The target is a zinc-binding dehydrogenase from Pseudomonadota.

Target sequence: MRTSADAVSRNTSKRIFATILTKGLTAWMAINAMAKPGEGDHALVQGASGGVGNLLARWLRARGITVIGTGSQRKLADLEQAVDHAFAYETVALDEHIRTLAPNGVDIVYELVGATTFATTLGVIRDGGTIAVIGAASGGAAIDETGLSRRGIRLVRGSTGQHVTKDNLQAAADEVFDAWRNGVFGTVSARKYPLPEAQLAHADILERRGDGPTVLVP

Starting nanobody, numbered sequentially along the chain: QVQLVESGGGLVQAGGSLRLSCAASGRTSSVLEYGWFRQAPGKERDIVAAISVKSGNTYYADSVKGRFTISRDNAKNTVYLQMNSLKPEDTAVYYCNAEYITSSPRRTLQSWGQGTQVTVSS

Predicted structure:
């Protein structure tokens, strides 16, 4: 007979992964469908202390990308765990600091915040770079597309529904699960909150596995 | 590593003034920005003011604009917070902060002082 503590532990791990899957698919879209970074790139994640932004930043770092991330001052200590260079939105000379780190500008900006951060995004994106507009937590930015075109900056928009389709959902979910299992997303790894029979039962619906990555189906 | 030591706190009546000092030592050439934060009992630590090392641009929280001034003496590696027209709600522990770049690996990190108490009586 299982104890109350065992049941609580299993439910906690299941809830943690389900939360990560939704946000992880958005991060997957950003990296793989909207703006795929090259090795050695500098990426700015505007809103990297938020749920999607945090997973995205951690995943970029795991791929060898130098990550600059912004978030609220309150969350800065946690953000430092996810990125190479953490800055508060309140940073007085944010453009200047980012340019110190990337003198020619960053290669990609992942914009999750919008209106309040977009001026900085324009100031630090390099000519020829890519801006991926994933969210607008502060509202939509007024975007001068002619100005971006003059600088050779590629603007990519979209939502998970547009970029994560029935054809790629399983592969995307597999990559999210692999990242989660391997500790890429940090504080919510399977080792910290084991749910072996629940995770195995879910995976067994899809396919059998010995000890490696597990495929998830919605 | 950057070390920070605050001084200048104390007890003052409402309407009065205090000047806080923060002496920075260590790898101060790697500092991007200095800041002052405060934490009242039961509350989170909030930014008060900040100053960029390179440009000297400043930031102030809305609650202190026009009353507080952040400044820096490069020769002394010292950051100041001049606090005028003090109110009881300014009562808090005040912390000096520095954001700096490391090498190998190259990261941006923060350093904090131990804090200095400011108490404003009505």
């Amino acid at each position: 007979m299982r104890t109350s503590a065992d049941a609580v532990s299993r439910n906690t791990s299941k809830r943690i992964f389900a939360t990560i899957l939704t946000k992880g698919l958005t991060a997957w879209m950003a990296i793989n469908a909207m703006a795929k970074p090259g090795e050695g790139d500098h990426a700015l994640v505007q809103g990297a202390s938020g749920g999607v932004g945090n997973l995205l930043a951690r995943w970029l770092r795991a791929r060898g990308i130098t990550v600059i991330g912004t978030g609220s001052q309150r969350k800065l200590a946690d953000l430092e765990q996810a990125v190479d260079h953490a800055f508060a939105y309140e940073t007085v000379a944010l453009d200047e600091h980012i340019r110190t780190l990337a003198p020619n500008g960053v290669d990609i900006v992942y914009e999750l915040v919008g209106a309040t951060t977009f001026a900085t995004t324009l100031g630090v994106i390099r000519d020829g770079g890519t801006i991926a507009v994933i969210g607008a937590a502060s509202g939509g930015a007024a975007i001068d597309e002619t100005g971006l075109s003059r600088r050779g900056i590629r603007l990519v928009r979209g939502s998970t529904g547009q970029h994560v389709t029935k054809d790629n959902l399983q592969a995307a979910a597999d990559e999210v699960f692999d990242a989660w299992r391997n500790g890429v997303f940090g504080t919510v790894s399977a080792r910290k909150y084991p749910l072996p029979e629940a995770q195995l039962a879910h995976a067994d619906i899809l396919e059998r596995r010995g000890d490696g990555p597990t495929v998830l189906v919605p | 590593q950057v070390q920070l030591v605050e001084s200048g706190g104390g007890l003052v009546q409402a309407g009065g003034s205090l000047r806080l000092s923060c002496a920075a030592s260590g790898r101060t050439s790697s500092v991007l920005e200095y800041g002052w934060f405060r934490q009242a009992p039961g509350k989170e630590r909030d930014i008060v003011a900040a100053i960029s090392v390179k440009s000297g641009n400043t930031y102030y929280a809305d609650s202190v604009k026009g009353r507080f001034t952040i400044s820096r003496d490069n020769a002394k590696n010292t950051v100041y917070l001049q606090m005028n027209s003090l109110k009881p709600e300014d009562t808090a522990v005040y912390y000096c902060n520095a954001e700096y770049i490391t090498s190998s690996p190259r990261r941006t990190l923060q350093s904090w002082g131990q804090g200095t108490q400011v108490t404003v009586s009505s």

All structures and binding effects described here come from computation, and none has been measured in the laboratory.

The first step swaps the binder's arginine 107, in CDR3, to leucine, and the calculation strongly disfavors it. Arg107 hydrogen-bonds to the backbone of target Glu80, despite lying near the like charge of target Arg61. Leucine removes that repulsion but has no side-chain donor, which may be the greater cost. The variant finds no reliable binding position, so the starting design remains the template, the best design so far.

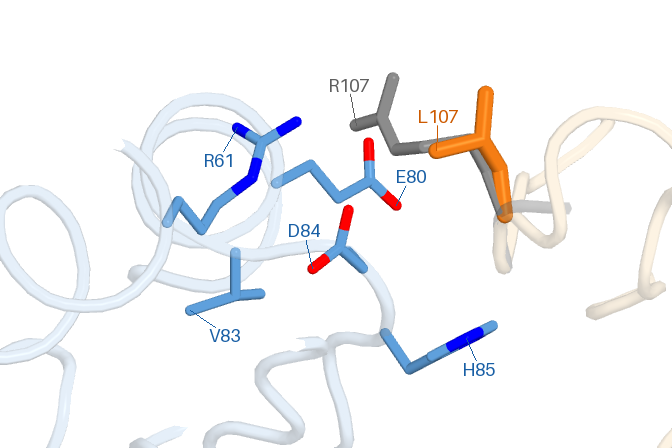
Arginine 107 to leucine, overlaid on the template's pose near target Arg61, Glu80 and Val83, with the old side chain gray, the new one orange and target residues blue. Throughout, dashed lines are the polar contacts of just the one model drawn; the text follows the consensus of the predictions, so the two can differ.

Changing serine 52 to threonine in CDR2 ranks lower. The serine hydrogen-bonds to Glu96 on a target helix, whereas threonine rests against target Val92 and His97. Its extra methyl group may turn the hydroxyl away from the glutamate. The template keeps serine.

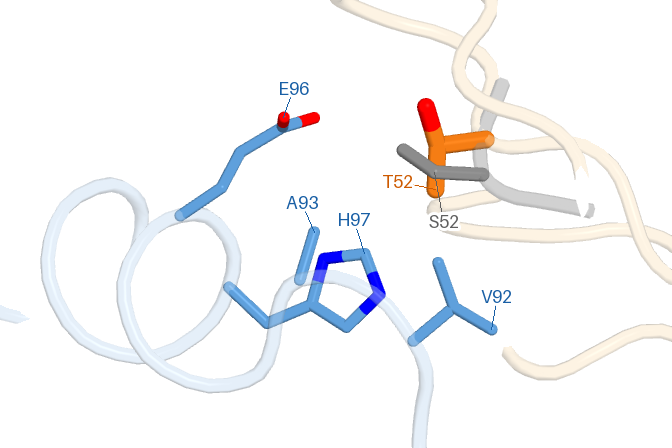
Serine 52 to threonine, with target Val92, Glu96 and His97.

Next, glutamine 110 to tyrosine in CDR3 is predicted to bind more tightly. Like glutamine, tyrosine leans on target Leu76, but it also hydrogen-bonds to the backbone of target Ala88, while its own backbone bonds to target Glu80. Elsewhere, binder Asp46 gains a salt bridge to target Arg74 and binder Ile47 meets target Glu90, although the CDR2 serines lose their bonds to Glu96. The benefit may therefore come partly from a resettling of the whole interface. This variant becomes the template.

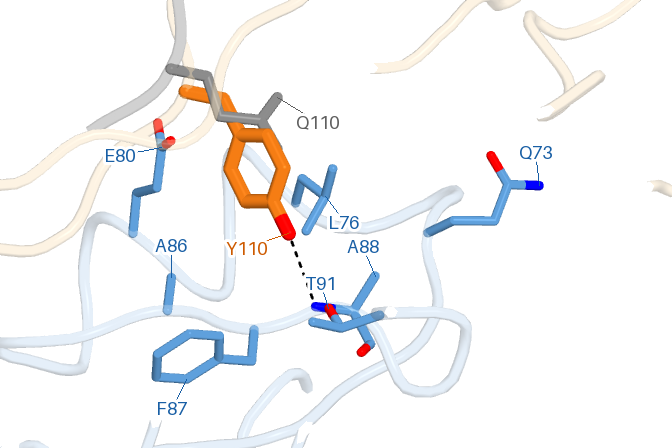
Glutamine 110 to tyrosine, with target Leu76, Glu80 and Ala88.

Predicted affinity is much lower when threonine 108, also in CDR3, goes to glutamine. Thr108 pairs backbone to backbone with target Asp84 and Ala86, hydrogen-bonds to His85, and nestles against His85 and Phe87 on a target strand. Glutamine retains only a bond to the Ala86 backbone and contact with Phe87. A short, β-branched residue favors an extended backbone, which probably supports this strand-like pairing. Threonine stays.

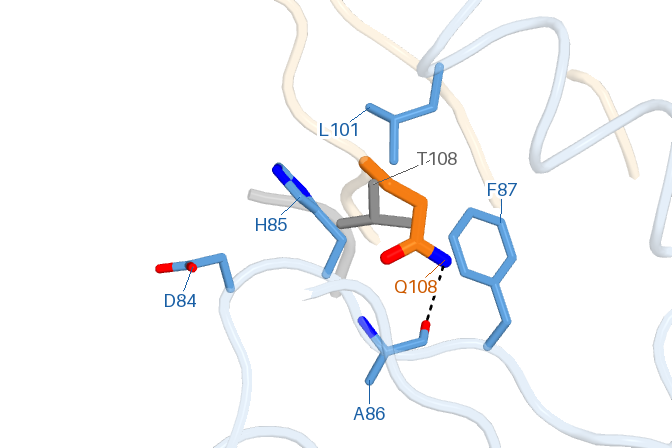
Threonine 108 to glutamine, with target Asp84, His85, Ala86 and Phe87.

Swapping the binder's tyrosine 110 to histidine leaves the ranking essentially unchanged. Histidine preserves the Leu76 contact and the backbone bond to Glu80. It gives up the bond to Ala88, but touches Ala86 and adds a side-chain bond to Glu80, apparently an even trade. The template retains tyrosine.

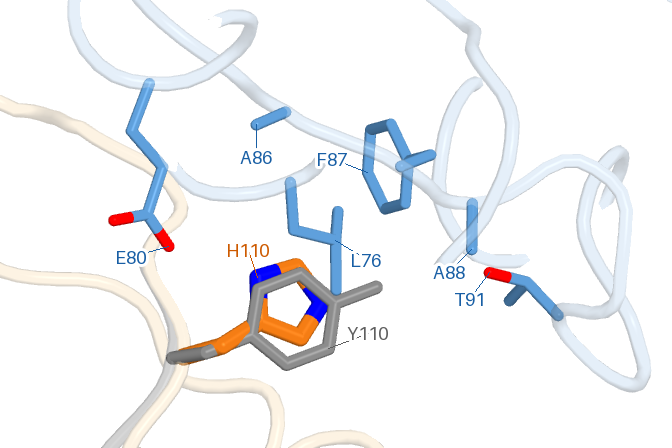
Tyrosine 110 to histidine, with target Leu76, Glu80, Ala86 and Ala88.

In CDR1, glutamate 33 to arginine is expected to hurt badly. The glutamate fits against Thr91 and Val92 in a target loop and hydrogen-bonds to the Val92 backbone and to target His97. Arginine is longer and donates hydrogen bonds where glutamate accepts them, so it likely suits neither the space nor the partners. No dependable complex emerges, and the swap is dropped.

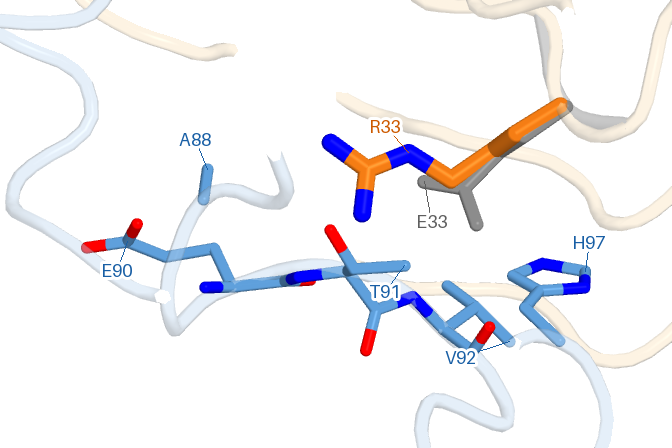
Glutamate 33 to arginine, overlaid on the template's pose near target Thr91, Val92 and His97.

Serine 55 to glutamine, in CDR2, makes no appreciable difference to predicted affinity. In this template the serine only grazes target Ala93 and Glu96, and glutamine merely brushes Glu96. Neither seems to contribute much, and serine is kept.

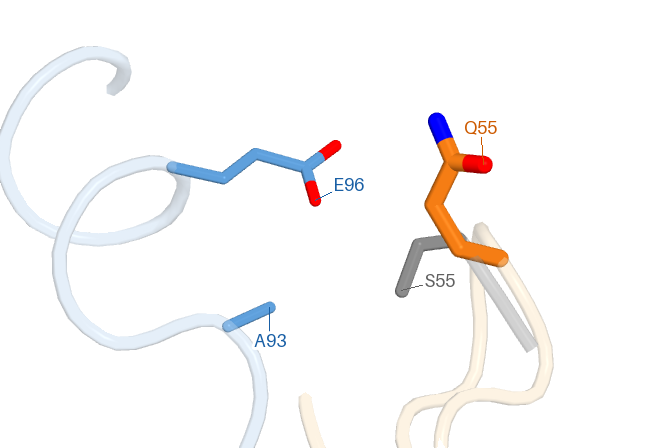
Serine 55 to glutamine, with target Ala93 and Glu96.

The next step combines glutamate 33 to isoleucine with arginine 107 to histidine, and ranks far lower. Isoleucine cannot make the glutamate's bonds to target Val92 and His97, and histidine may be too short to reach the backbone of target Glu80 and Val83 as arginine does. The model cannot place this variant with confidence, and the loss cannot be assigned to either swap alone. Neither is carried forward.

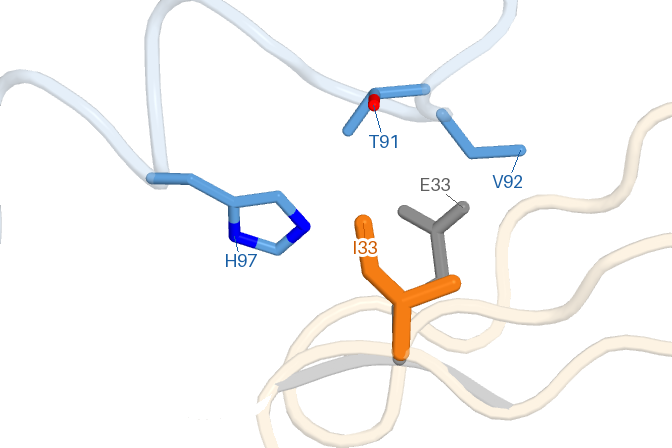
Glutamate 33 to isoleucine, overlaid on the template's pose near target Thr91, Val92 and His97.

Asparagine 57 to arginine in CDR2, together with isoleucine 101 to valine in CDR3, is favored by the calculation. Asn57 hardly reaches target Val92, whereas arginine bonds to the Val92 backbone, lies along Ala93 and forms a salt bridge with target Asp95. Binder Glu33 also gains a bond to the Ala93 backbone, and Ser52 recovers its bond to Glu96. At binder position 101, a faint touch on target Leu101 gives way to no lasting contact. The contacts point toward the arginine, but the swaps are not tested separately. Both enter the template.

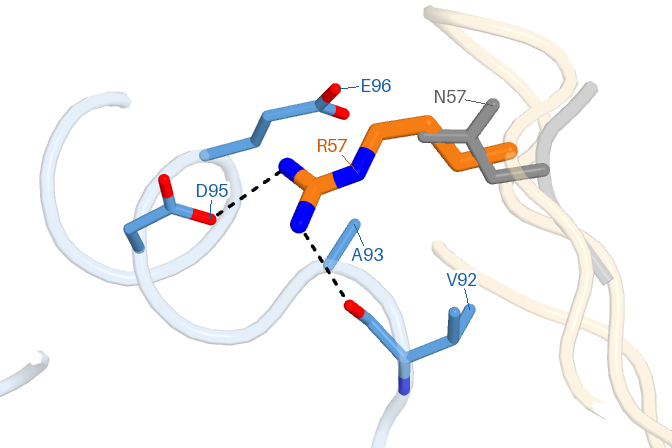
Asparagine 57 to arginine, with target Val92, Ala93 and Asp95.

With leucine 109 changed to methionine in CDR3, the binder is predicted to bind much more weakly. Leucine rests on target Glu80, while methionine holds no stable contact, and the salt bridge from binder Glu44 to target Arg74 also disappears. The branched leucine may brace this stretch of CDR3 better than a flexible methionine, though the local contact hardly explains so large a drop. Leucine remains.

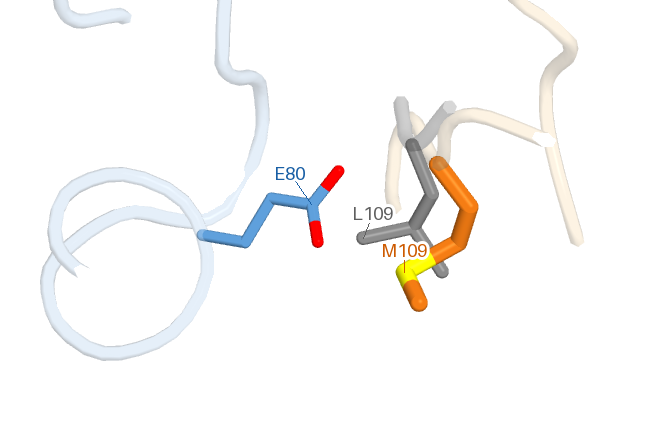
Leucine 109 to methionine, with target Glu80.

The calculation heavily disfavors taking the binder's arginine 57 to proline. The contacts with target Val92, Ala93 and Asp95 all vanish, as do the bonds from binder Glu33 to Ala93 and from Ser52 to Glu96. Proline also constrains the backbone and may distort CDR2, so the drop need not reflect the arginine's contacts alone. The template is unchanged.

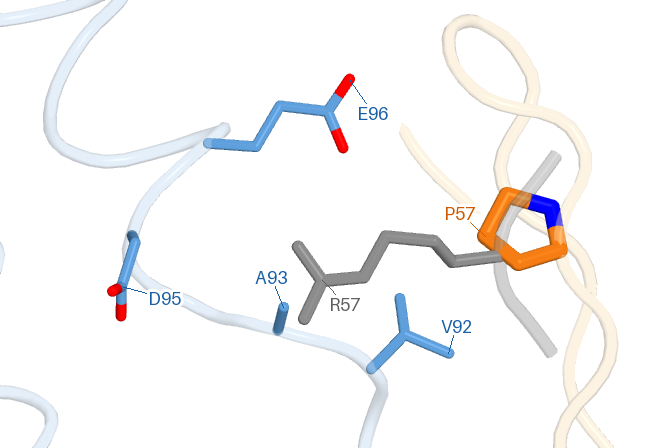
Arginine 57 to proline, with target Val92, Ala93 and Asp95.

Leucine 32 to arginine, in CDR1, is expected to hurt. Leucine packs against the rings of target Phe87 and His97, while arginine only skims His97. Neighboring binder Glu33 also loses its bonds to Ala93 and His97. A compact nonpolar side chain seems a better match for these rings than a long charged one, and Leu32 stays.

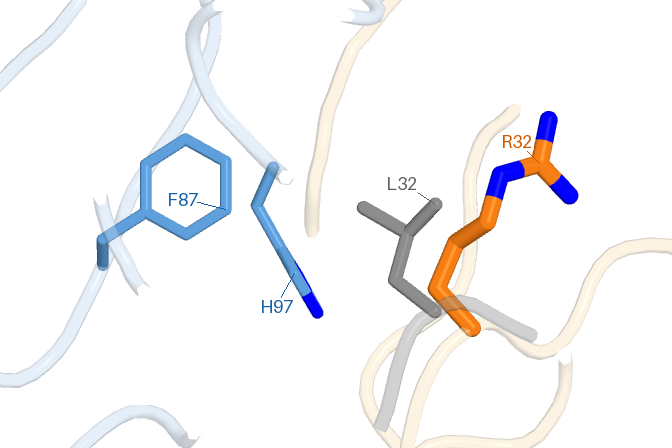
Leucine 32 to arginine, with target Phe87 and His97.

When the binder's tyrosine 110 becomes arginine, the design ranks about level with the template. Tyrosine here touches target Leu76 and Phe87 and hydrogen-bonds with Glu80, Ala88 and Thr91. Arginine keeps the Leu76 contact, forms a salt bridge with Glu80 and bonds to the Ala86 backbone. The site evidently accepts different ways of combining packing with polar contacts. Tyrosine is retained.

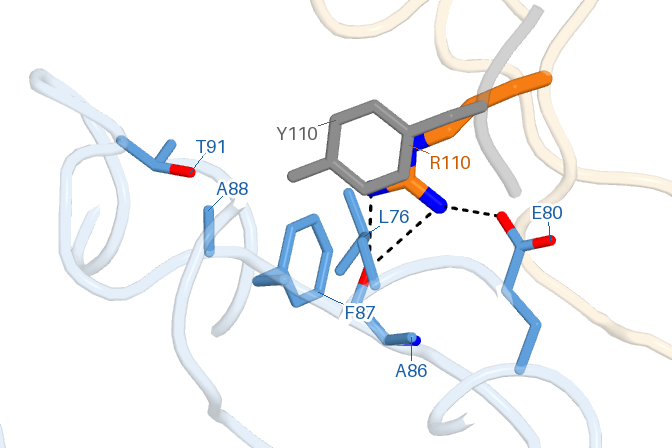
Tyrosine 110 to arginine, with target Leu76, Glu80, Ala86 and Phe87.

Replacing arginine 106 with tryptophan in CDR3 sharply lowers predicted affinity. The arginine has only glancing contact with target Asp84, His85, Thr100 and Leu101, yet the tryptophan variant has no trustworthy docked arrangement. Those light contacts do not explain the result, though a bulky, rigid ring might crowd the site or reshape the loop. The swap is discarded.

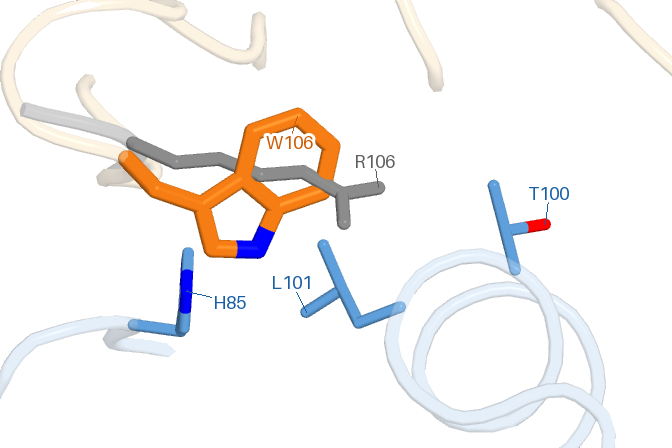
Arginine 106 to tryptophan, overlaid on the template's pose near target His85, Thr100 and Leu101.

Glutamate 99 to isoleucine, in CDR3, ranks higher. Both side chains lie against target Phe87, so no new contact accounts for the gain. Plausibly, isoleucine offers the ring a hydrocarbon surface and avoids the cost of partly burying a charge. This variant becomes the template.

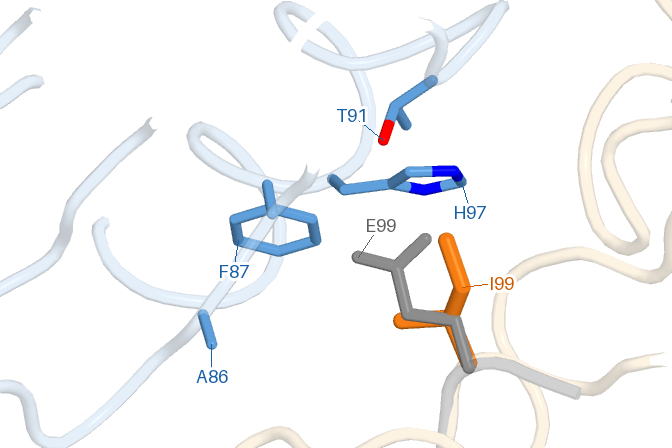
Glutamate 99 to isoleucine, with target Phe87 and its neighbors Ala86, Thr91 and His97.

That template is the best design overall. It carries glutamine 110 to tyrosine, asparagine 57 to arginine, isoleucine 101 to valine and glutamate 99 to isoleucine, and it ranks far above the start, with a confidently modelled interface.

Final sequence: QVQLVESGGGLVQAGGSLRLSCAASGRTSSVLEYGWFRQAPGKERDIVAAISVKSGRTYYADSVKGRFTISRDNAKNTVYLQMNSLKPEDTAVYYCNAIYVTSSPRRTLYSWGQGTQVTVSS

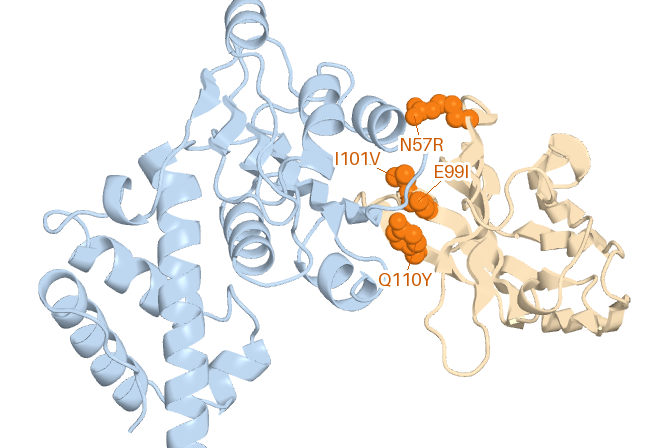
The whole final complex, with the target pale blue, the binder pale orange and the side chains that differ from the start as orange spheres.

The predictions favor a binder that pairs with the target's backbone from Asp84 to Ala86 and covers Phe87 with nonpolar side chains. On the binder, that means threonine at 108, leucine at 32 and isoleucine at 99. Beside the pairing, they favor Arg107 reaching the backbone of target Glu80 and Val83, and Leu109 resting on Glu80. Position 110 is more permissive, with tyrosine, histidine and arginine each combining Leu76 packing with polar bonds.

Around target Thr91 to His97, the predictions favor well-placed polar groups: an acceptor such as glutamate at binder position 33, a small serine at 52, and probably a long, positive arginine at 57 to reach Asp95. Position 55 tolerates either serine or glutamine.

The changes to avoid are charge beside Phe87, charge reversal at 33, proline at 57, tryptophan at 106 and leucine at 107. Even modest swaps, such as threonine at 52, glutamine at 108 or methionine at 109, are expected to weaken binding.